# A nanobody against a HicA family toxin, mutant by mutant

The target was a type II toxin-antitoxin system HicA family toxin from Bacillales. All structures and binding outcomes here were computed, not measured.

Target sequence: MSRIEKKFEKIIRSPDNTDWRELETLIKYYGCQVKEGRSHKIVFHKIRNRPLTISVHGGKVKTVYVKEIIKLIEEIREEDNYD

Starting nanobody, numbered sequentially along the chain: QVQLVESGGGLVQAGDSLRLSCAASGRTLIFIYMGWFRQAPGKERERVASIGLLGDRIDYADSVKGRFTISRDNAKRTLYLQMNTLKPEDTAVYYCAAKGPSGKTYWGQGTQVTVSS

The two are predicted to dock like this:
Amino acid sequence: MSRIEKKFEKIIRSPDNTDWRELETLIKYYGCQVKEGRSHKIVFHKIRNRPLTISVHGGKVKTVYVKEIIKLIEEIREEDNYD
Amino acid sequence: QVQLVESGGGLVQAGDSLRLSCAASGRTLIFIYMGWFRQAPGKERERVASIGLLGDRIDYADSVKGRFTISRDNAKRTLYLQMNTLKPEDTAVYYCAAKGPSGKTYWGQGTQVTVSS
């Protein structure tokens, strides 16, 4: 099992209070860019017109934002060929 | 190793219903997307329906909208296709497909669905 598969599964199995650094590594693998805001991270991907804003508290990300990232990853993989 | 196995195909009359299942076996892997494809003789394989990991991102081919319902059970690693109001033009080999986190796609061997008039 590849490193990205393991990281994805770890996050999906226990999404509550996910480590931001773990999540950041995952989304960069999928082609996202991340900019720092004051109390949040701004996540860009070319597939979307608007960035996704993620609140991070003590290096942790709440489940609601992890689910938003999963939705983005679904969109990215939907654009991939099934070949 | 990951294997996808379809079941539930068969010969039915127009207007009947069938429920297809696709069970994943082998190495535990979470699929970002799962879907059903079909191929009739002499035709290109076409997407029938797809469903995302969270179960709220669902898409259907126009030809099956309102008649077919895709669903997935992540705990059982199983994908379903409820096919209602079947028509002779739905006759095809139906394939299960799943896409892992790395983008690798896994395919089943297919199950035959035949709808007689």
């Amino acid at each position: 099992m590849s490193r990205i598969e393991k990281k994805f599964e770890k996050i999906i199995r226990s999404p509550d209070n996910t480590d931001w650094r773990e999540l950041e590594t995952l989304i960069k693998y999928y082609g996202c860019q991340v900019k720092e805001g004051r109390s949040h991270k701004i996540v860009f991907h070319k597939i979307r017109n608007r960035p996704l804003t993620i609140s991070v508290h003590g290096g942790k990300v709440k489940t609601v934002y992890v689910k938003e990232i999963i939705k983005l990853i679904e969109e990215i993989r939907e654009e991939d060929n099934y070949d | 190793q990951v294997q996808l196995v379809e079941s539930g195909g068969g010969l039915v009359q127009a207007g009947d219903s069938l429920r297809l299942s696709c069970a994943a076996s082998g190495r535990t892997l979470i699929f970002i997307y799962m879907g059903w494809f079909r191929q009739a003789p002499g035709k290109e394989r076409e997407r029938v329906a797809s469903i995302g990991l969270l179960g709220d991102r669902i898409d259907y081919a126009d030809s099956v909208k309102g008649r077919f319902t895709i669903s997935r059970d992540n705990a059982k690693r199983t994908l379903y296709l409820q096919m209602n109001t079947l028509k002779p033009e739905d006759t095809a080999v139906y394939y299960c497909a799943a896409k892992g986190p790395s983008g690798k796609t896994y395919w089943g061997q297919g199950t035959q669905v035949t709808v007689s008039s």

The binder's I30, I32, L53 and P101 gathered around target F8, on an N-terminal helix. Its Y33, D56 and R57 faced a charged helical stretch bearing target K71, E74, E75 and E78, while its F37, K99, T105 and W107 met Y82 in the target's tail. Each mutant was compared with its parent, the best design up to that point.

## 1. L29->V and D56->E

In CDR1, L29 rested on target E5; in CDR2, D56 paired with target K71 but lay near target E74. The mutant was predicted to outbind the starting design and became the parent. Both contacts survived, and the longer glutamate no longer crowded E74, perhaps easing repulsion, though neither mutation was tested alone.

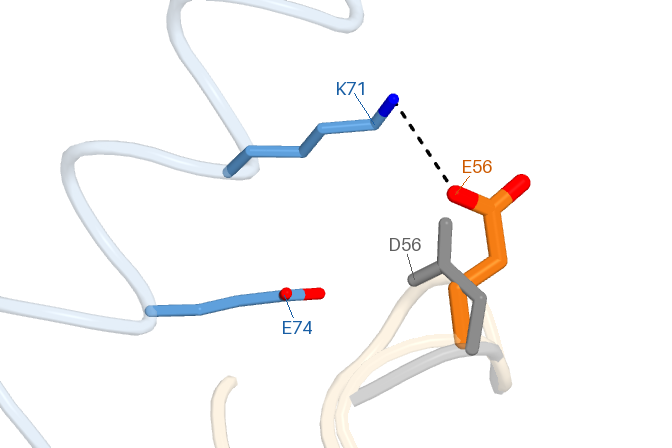
D56->E beside target K71 and E74, with the old side chain gray, the new orange and target residues blue. Here and below, any dashes link polar atoms that lie close in one sampled model; only those that persist from model to model count as bonds in the text.

## 2. G52->K and P101->M

G52 in CDR2 grazed target E74. P101 in CDR3 touched target E5 and F8, its backbone hydrogen-bonding to target Y30 and R77. Predicted affinity stood far below the parent's. No reliable pose emerged; lysine may have lacked room, or the loop may have needed proline's rigidity.

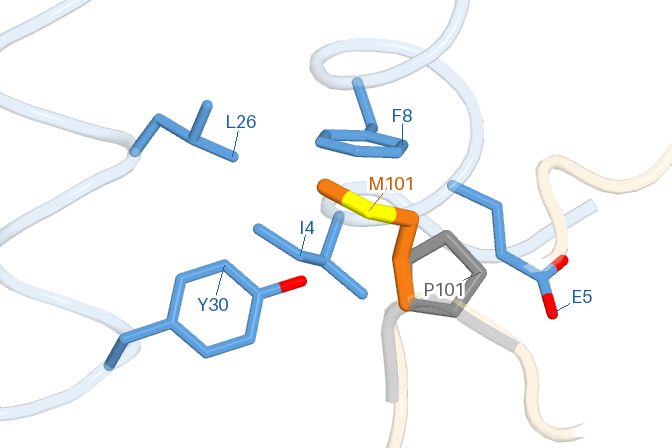
P101->M overlaid on the parent's pose, near target E5, F8 and Y30.

## 3. R27->K and G52->H

R27 in CDR1 formed a salt bridge with target E5, and G52 skimmed target E74. The modelled complex appeared far less stable than the parent's, with no dependable placement. Since lysine preserved the charge, bulk at 52 was the likelier culprit.

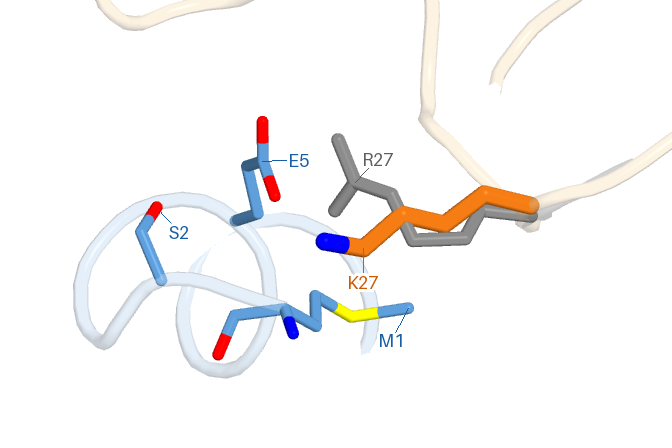
R27->K overlaid on the parent's pose, near target M1, S2 and E5.

## 4. I30->N and K99->N

I30 in CDR1 covered target F8, E9 and I12. K99 in CDR3 lay along target R77, D80 and Y82 and hydrogen-bonded to the backbone of target N81. In the prediction, this sequence bound far more loosely and found no convincing pose. Short, polar asparagines probably replaced neither isoleucine's greasy surface nor lysine's reach.

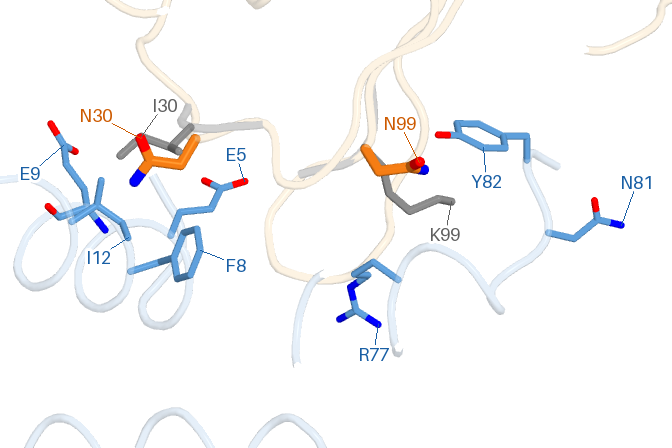
I30->N and K99->N overlaid on the parent's pose, near target F8, I12, N81 and Y82.

## 5. I30->L and K99->R

Here I30, on target F8 and I12, and K99, along the target's tail, kept their chemical class. The mutant was predicted to underperform the parent. L30 lost target F8, R99 lost target Y82, and binder R27 lost its salt bridge, suggesting that shape mattered too.

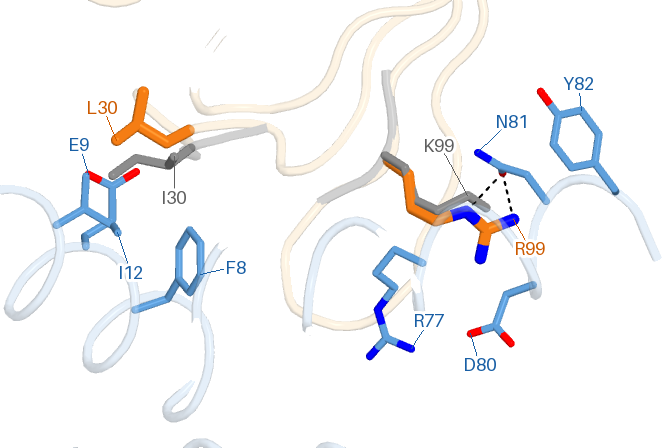
I30->L and K99->R with target F8, E9, I12, N81 and Y82.

## 6. G100->P

G100 in CDR3 only brushed target R77. Computed affinity stood about level with that of the parent, which was retained. P100 made a backbone hydrogen bond to R77, but binder I30 slipped off target F8, among other shifts, so gains and losses may have cancelled.

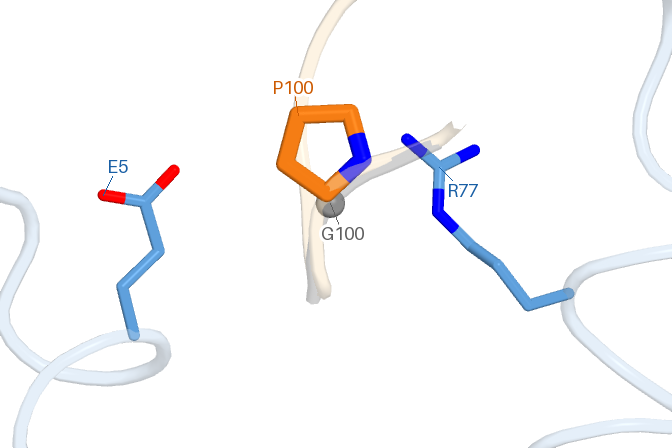
G100->P with target E5 and R77.

## 7. I32->V and P101->D

I32 in CDR1 touched target F8, I73, E74 and R77, while P101 sat against target E5 and F8. The predicted complex appeared less stable than the parent's. V32 lost F8, and D101 kept proline's contacts but brought a negative charge beside E5, a plausible penalty.

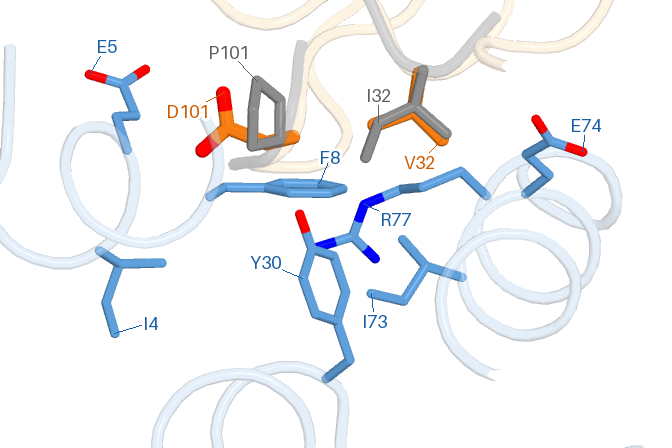
I32->V and P101->D with target E5, F8, I73 and R77.

## 8. R57->W

R57 in CDR2 formed salt bridges with target E75 and E78. The tryptophan mutant was expected to bind far more loosely, and its placement was uncertain. A bulky neutral ring presumably suited this acidic patch poorly.

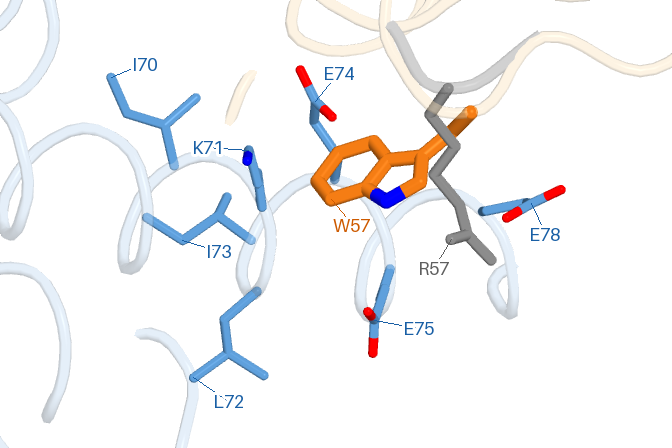
R57->W overlaid on the parent's pose, near target E74, E75 and E78.

## 9. G52->H and L54->Y

G52 lay at the edge of target E74. Nearby L54 hydrogen-bonded to E74 through its backbone and touched target K67, I70 and K71. The mutant was predicted to underperform the parent badly, without a credible pose. Every enlargement of G52 had now fared this way, hinting at tight space, though always alongside another mutation.

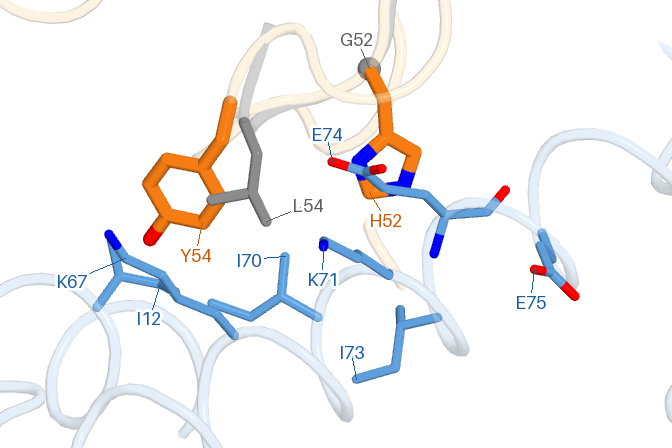
G52->H and L54->Y overlaid on the parent's pose, near target K67, I70, K71 and E74.

## 10. R57->H

Histidine replaced the arginine that paired with target E75 and E78. Modelled affinity fell far below the parent's, and no trustworthy pose was found. Shorter and mostly uncharged, histidine probably could not engage those glutamates.

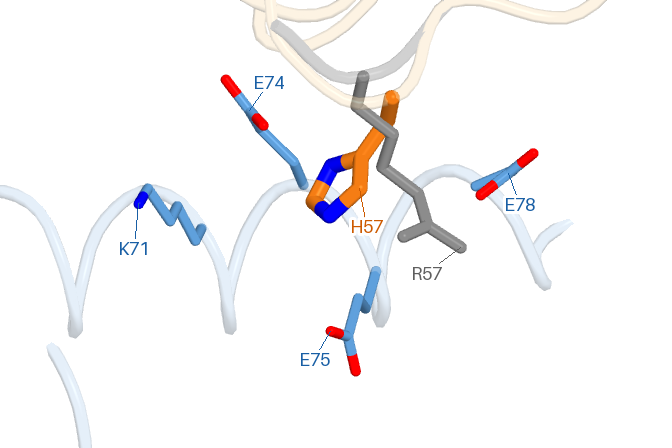
R57->H overlaid on the parent's pose, near target E75 and E78.

## 11. Y33->R and P101->V

Y33 in CDR1 lay on target E74 and E78, hydrogen-bonding to the latter; P101 touched target E5 and F8. The computed complex appeared less stable than the parent's. R33 formed salt bridges with both E74 and E78, and V101 kept proline's contacts, but binder L54 lost its backbone bond to E74. Added charge pairs evidently guaranteed nothing.

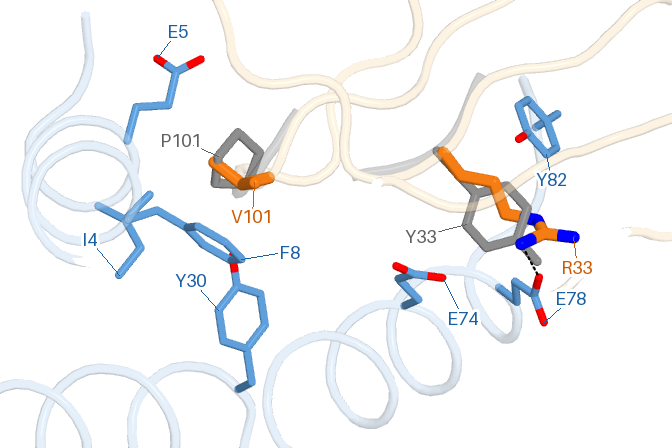
Y33->R and P101->V with target E5, F8, E74 and E78.

## 12. V29->T and L53->G

V29 touched target E5. L53 in CDR2 covered target F8 and I12, with a backbone bond to target E74. This sequence was predicted to bind far more loosely and had no settled pose. Threonine resembles valine in shape, so stripping away leucine's hydrophobic side chain seemed the likelier cause.

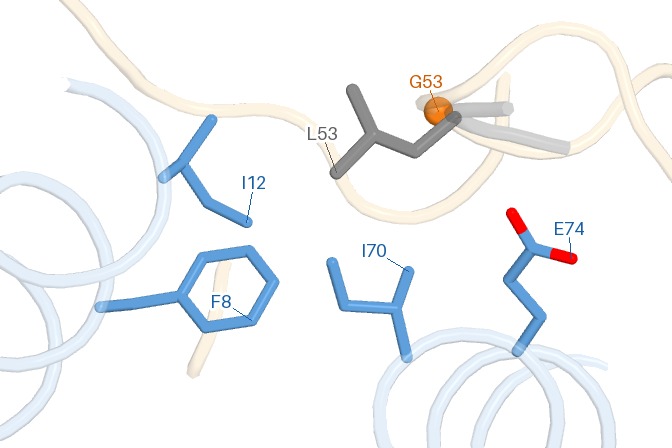
L53->G overlaid on the parent's pose, near target F8, I12 and E74.

## 13. I32->L

I32, nestled among target F8, I73, E74 and R77, was exchanged for its isomer. The mutant was predicted to underperform the parent. L32 lost contact with E74, suggesting that the site preferred branching next to the backbone.

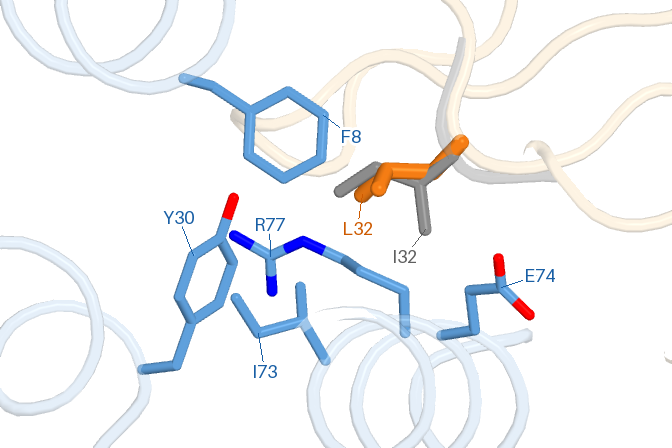
I32->L with target F8, I73, E74 and R77.

## 14. Y33->A and Y106->K

Y33 leaned on target E74 and E78, whereas Y106 in CDR3 scarcely reached target E5. Expected affinity stood far below the parent's, with no reliable pose. Alanine may have left a gap, or losing Y106 may have unsettled the loop.

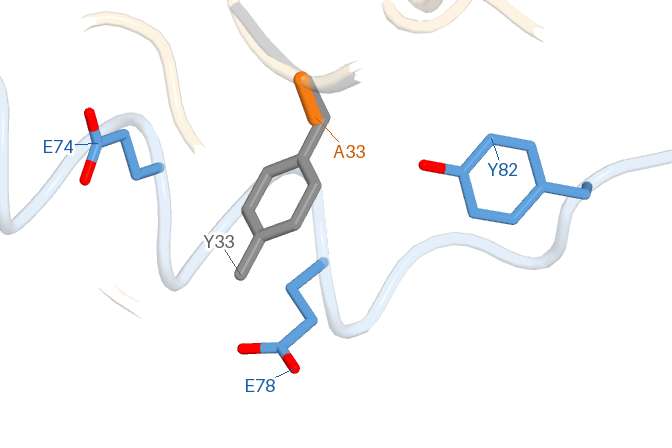
Y33->A overlaid on the parent's pose, near target E74, E78 and Y82.

## 15. Y33->V

Valine alone replaced the tyrosine that touched target E74 and hydrogen-bonded to target E78. The modelled complex appeared far more stable, and this mutant became the parent. V33 touched target E74, R77 and E78. Binder S50 gained a hydrogen bond to E78, while binder R57 lost its salt bridge there. A compact branched side chain perhaps let the helix sit closer while filling more space than alanine.

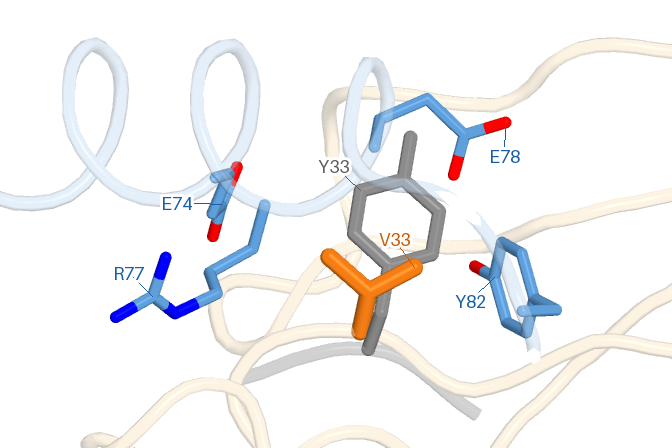
Y33->V with target E74, R77, E78 and Y82.

## 16. G100->S and G103->F

Both CDR3 glycines grazed target R77, and G103 also skimmed target D80. Predicted tightness was essentially unchanged, so the parent stayed. S100 made a backbone bond to R77, and F103 touched target Y29, Y30, R77 and D80. Losses elsewhere, including binder V33's contact with R77, may have offset these gains.

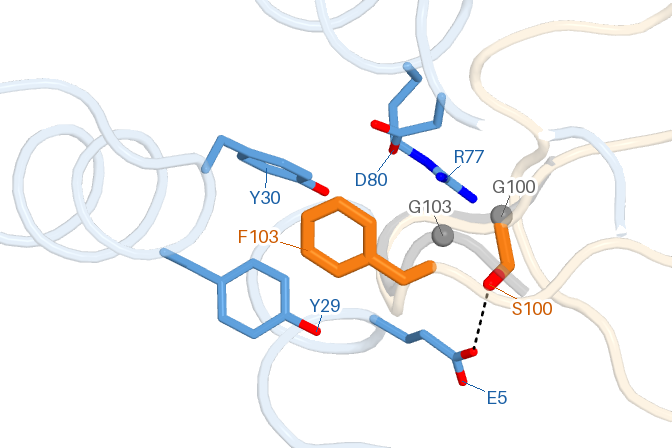
G100->S and G103->F with target Y29, Y30, R77 and D80.

## 17. S50->R and R57->E

In CDR2, S50 hydrogen-bonded to target E78, and R57 lay against target E75 and E78. The mutant was predicted to underperform the parent by a wide margin. R50 touched E78 without that bond, E57 paired with target K71 instead, and binder V33 lost target R77 and E78. Bulk at 50 and reversed charge at 57 could each have disturbed the fit.

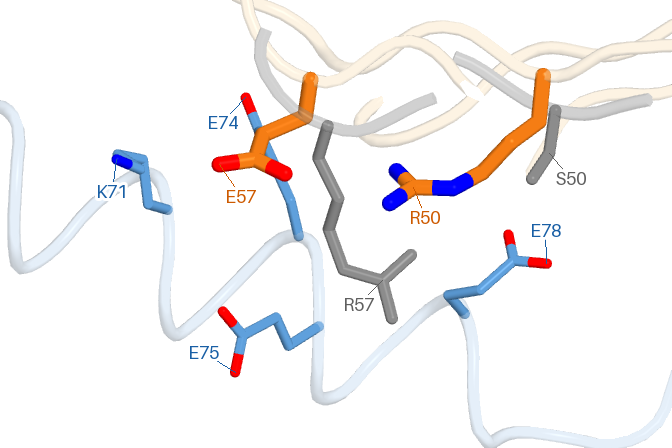
S50->R and R57->E with target K71, E75 and E78.

## 18. K99->I

K99 stretched along target R77, D80 and Y82 and bonded to the backbone of target N81. Computed affinity dropped far below the parent's, leaving no convincing pose. Isoleucine lacked the reach and hydrogen-bonding tip that the tail apparently favored.

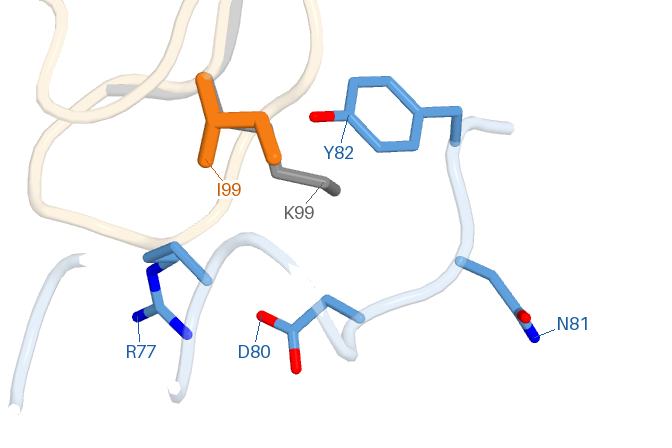
K99->I overlaid on the parent's pose, near target R77, D80, N81 and Y82.

## 19. I32->V and G100->T

I32 touched target F8, I73, E74 and R77, and G100 lay just at the edge of R77. The predicted complex appeared more stable than the parent's, and both mutations were kept. V32 preserved isoleucine's contacts, including F8 this time, while T100 and binder S102 gained hydrogen bonds to target E5. Those bonds may have helped, but neither mutation was isolated.

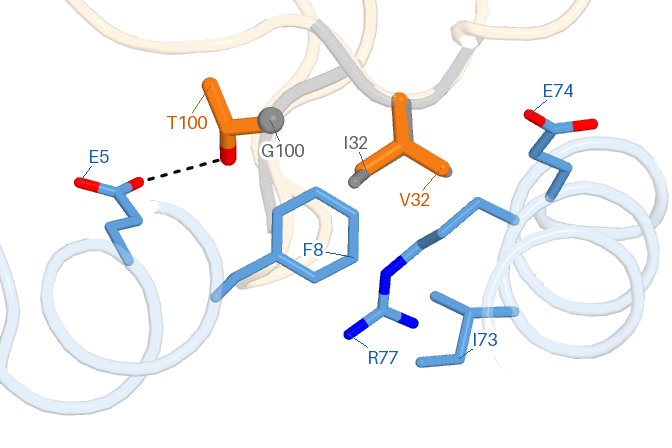
I32->V and G100->T with target E5, F8, I73, E74 and R77.

## The best design

Mutant 19 was the best overall, carrying L29->V, I32->V, Y33->V, D56->E and G100->T. It had a confidently modelled interface and was predicted to bind far better than the start.

Final sequence: QVQLVESGGGLVQAGDSLRLSCAASGRTVIFVVMGWFRQAPGKERERVASIGLLGERIDYADSVKGRFTISRDNAKRTLYLQMNTLKPEDTAVYYCAAKTPSGKTYWGQGTQVTVSS

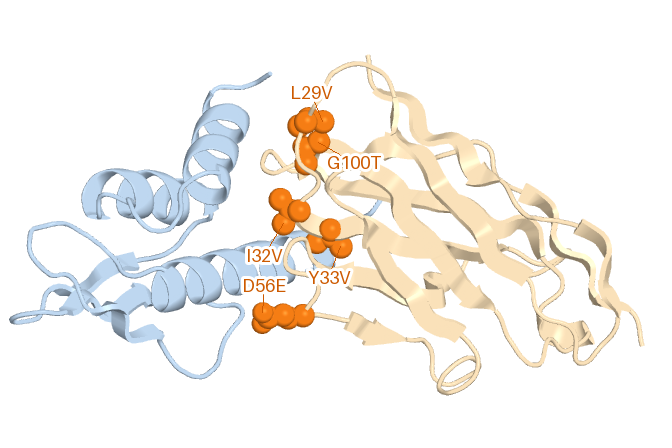
The final complex, with the target pale blue, the binder pale orange and side chains differing from the start as orange spheres.

## What this target wants

The predictions favored hydrophobic cover for target F8 and I12, supplied by binder I30, V32, L53 and P101. Against target E74, R77 and E78, they favored compact, branched side chains at binder 32 and 33, with valine at 33 the clearest single gain.

Around that core, the favored design placed binder E56 by target K71, R57 by target E75, S50 by target E78, and T100 and S102 by target E5. Binder K99 held the target's tail, where binder F37 and W107 also met Y82.

The predictions argued against replacing binder R57 or K99, or putting leucine at 32. Less certainly, because these mutations came in pairs, they disfavored enlarging G52, replacing P101, and losing hydrophobic bulk at 30 or 53. Extra contacts and salt bridges did not by themselves improve predicted binding.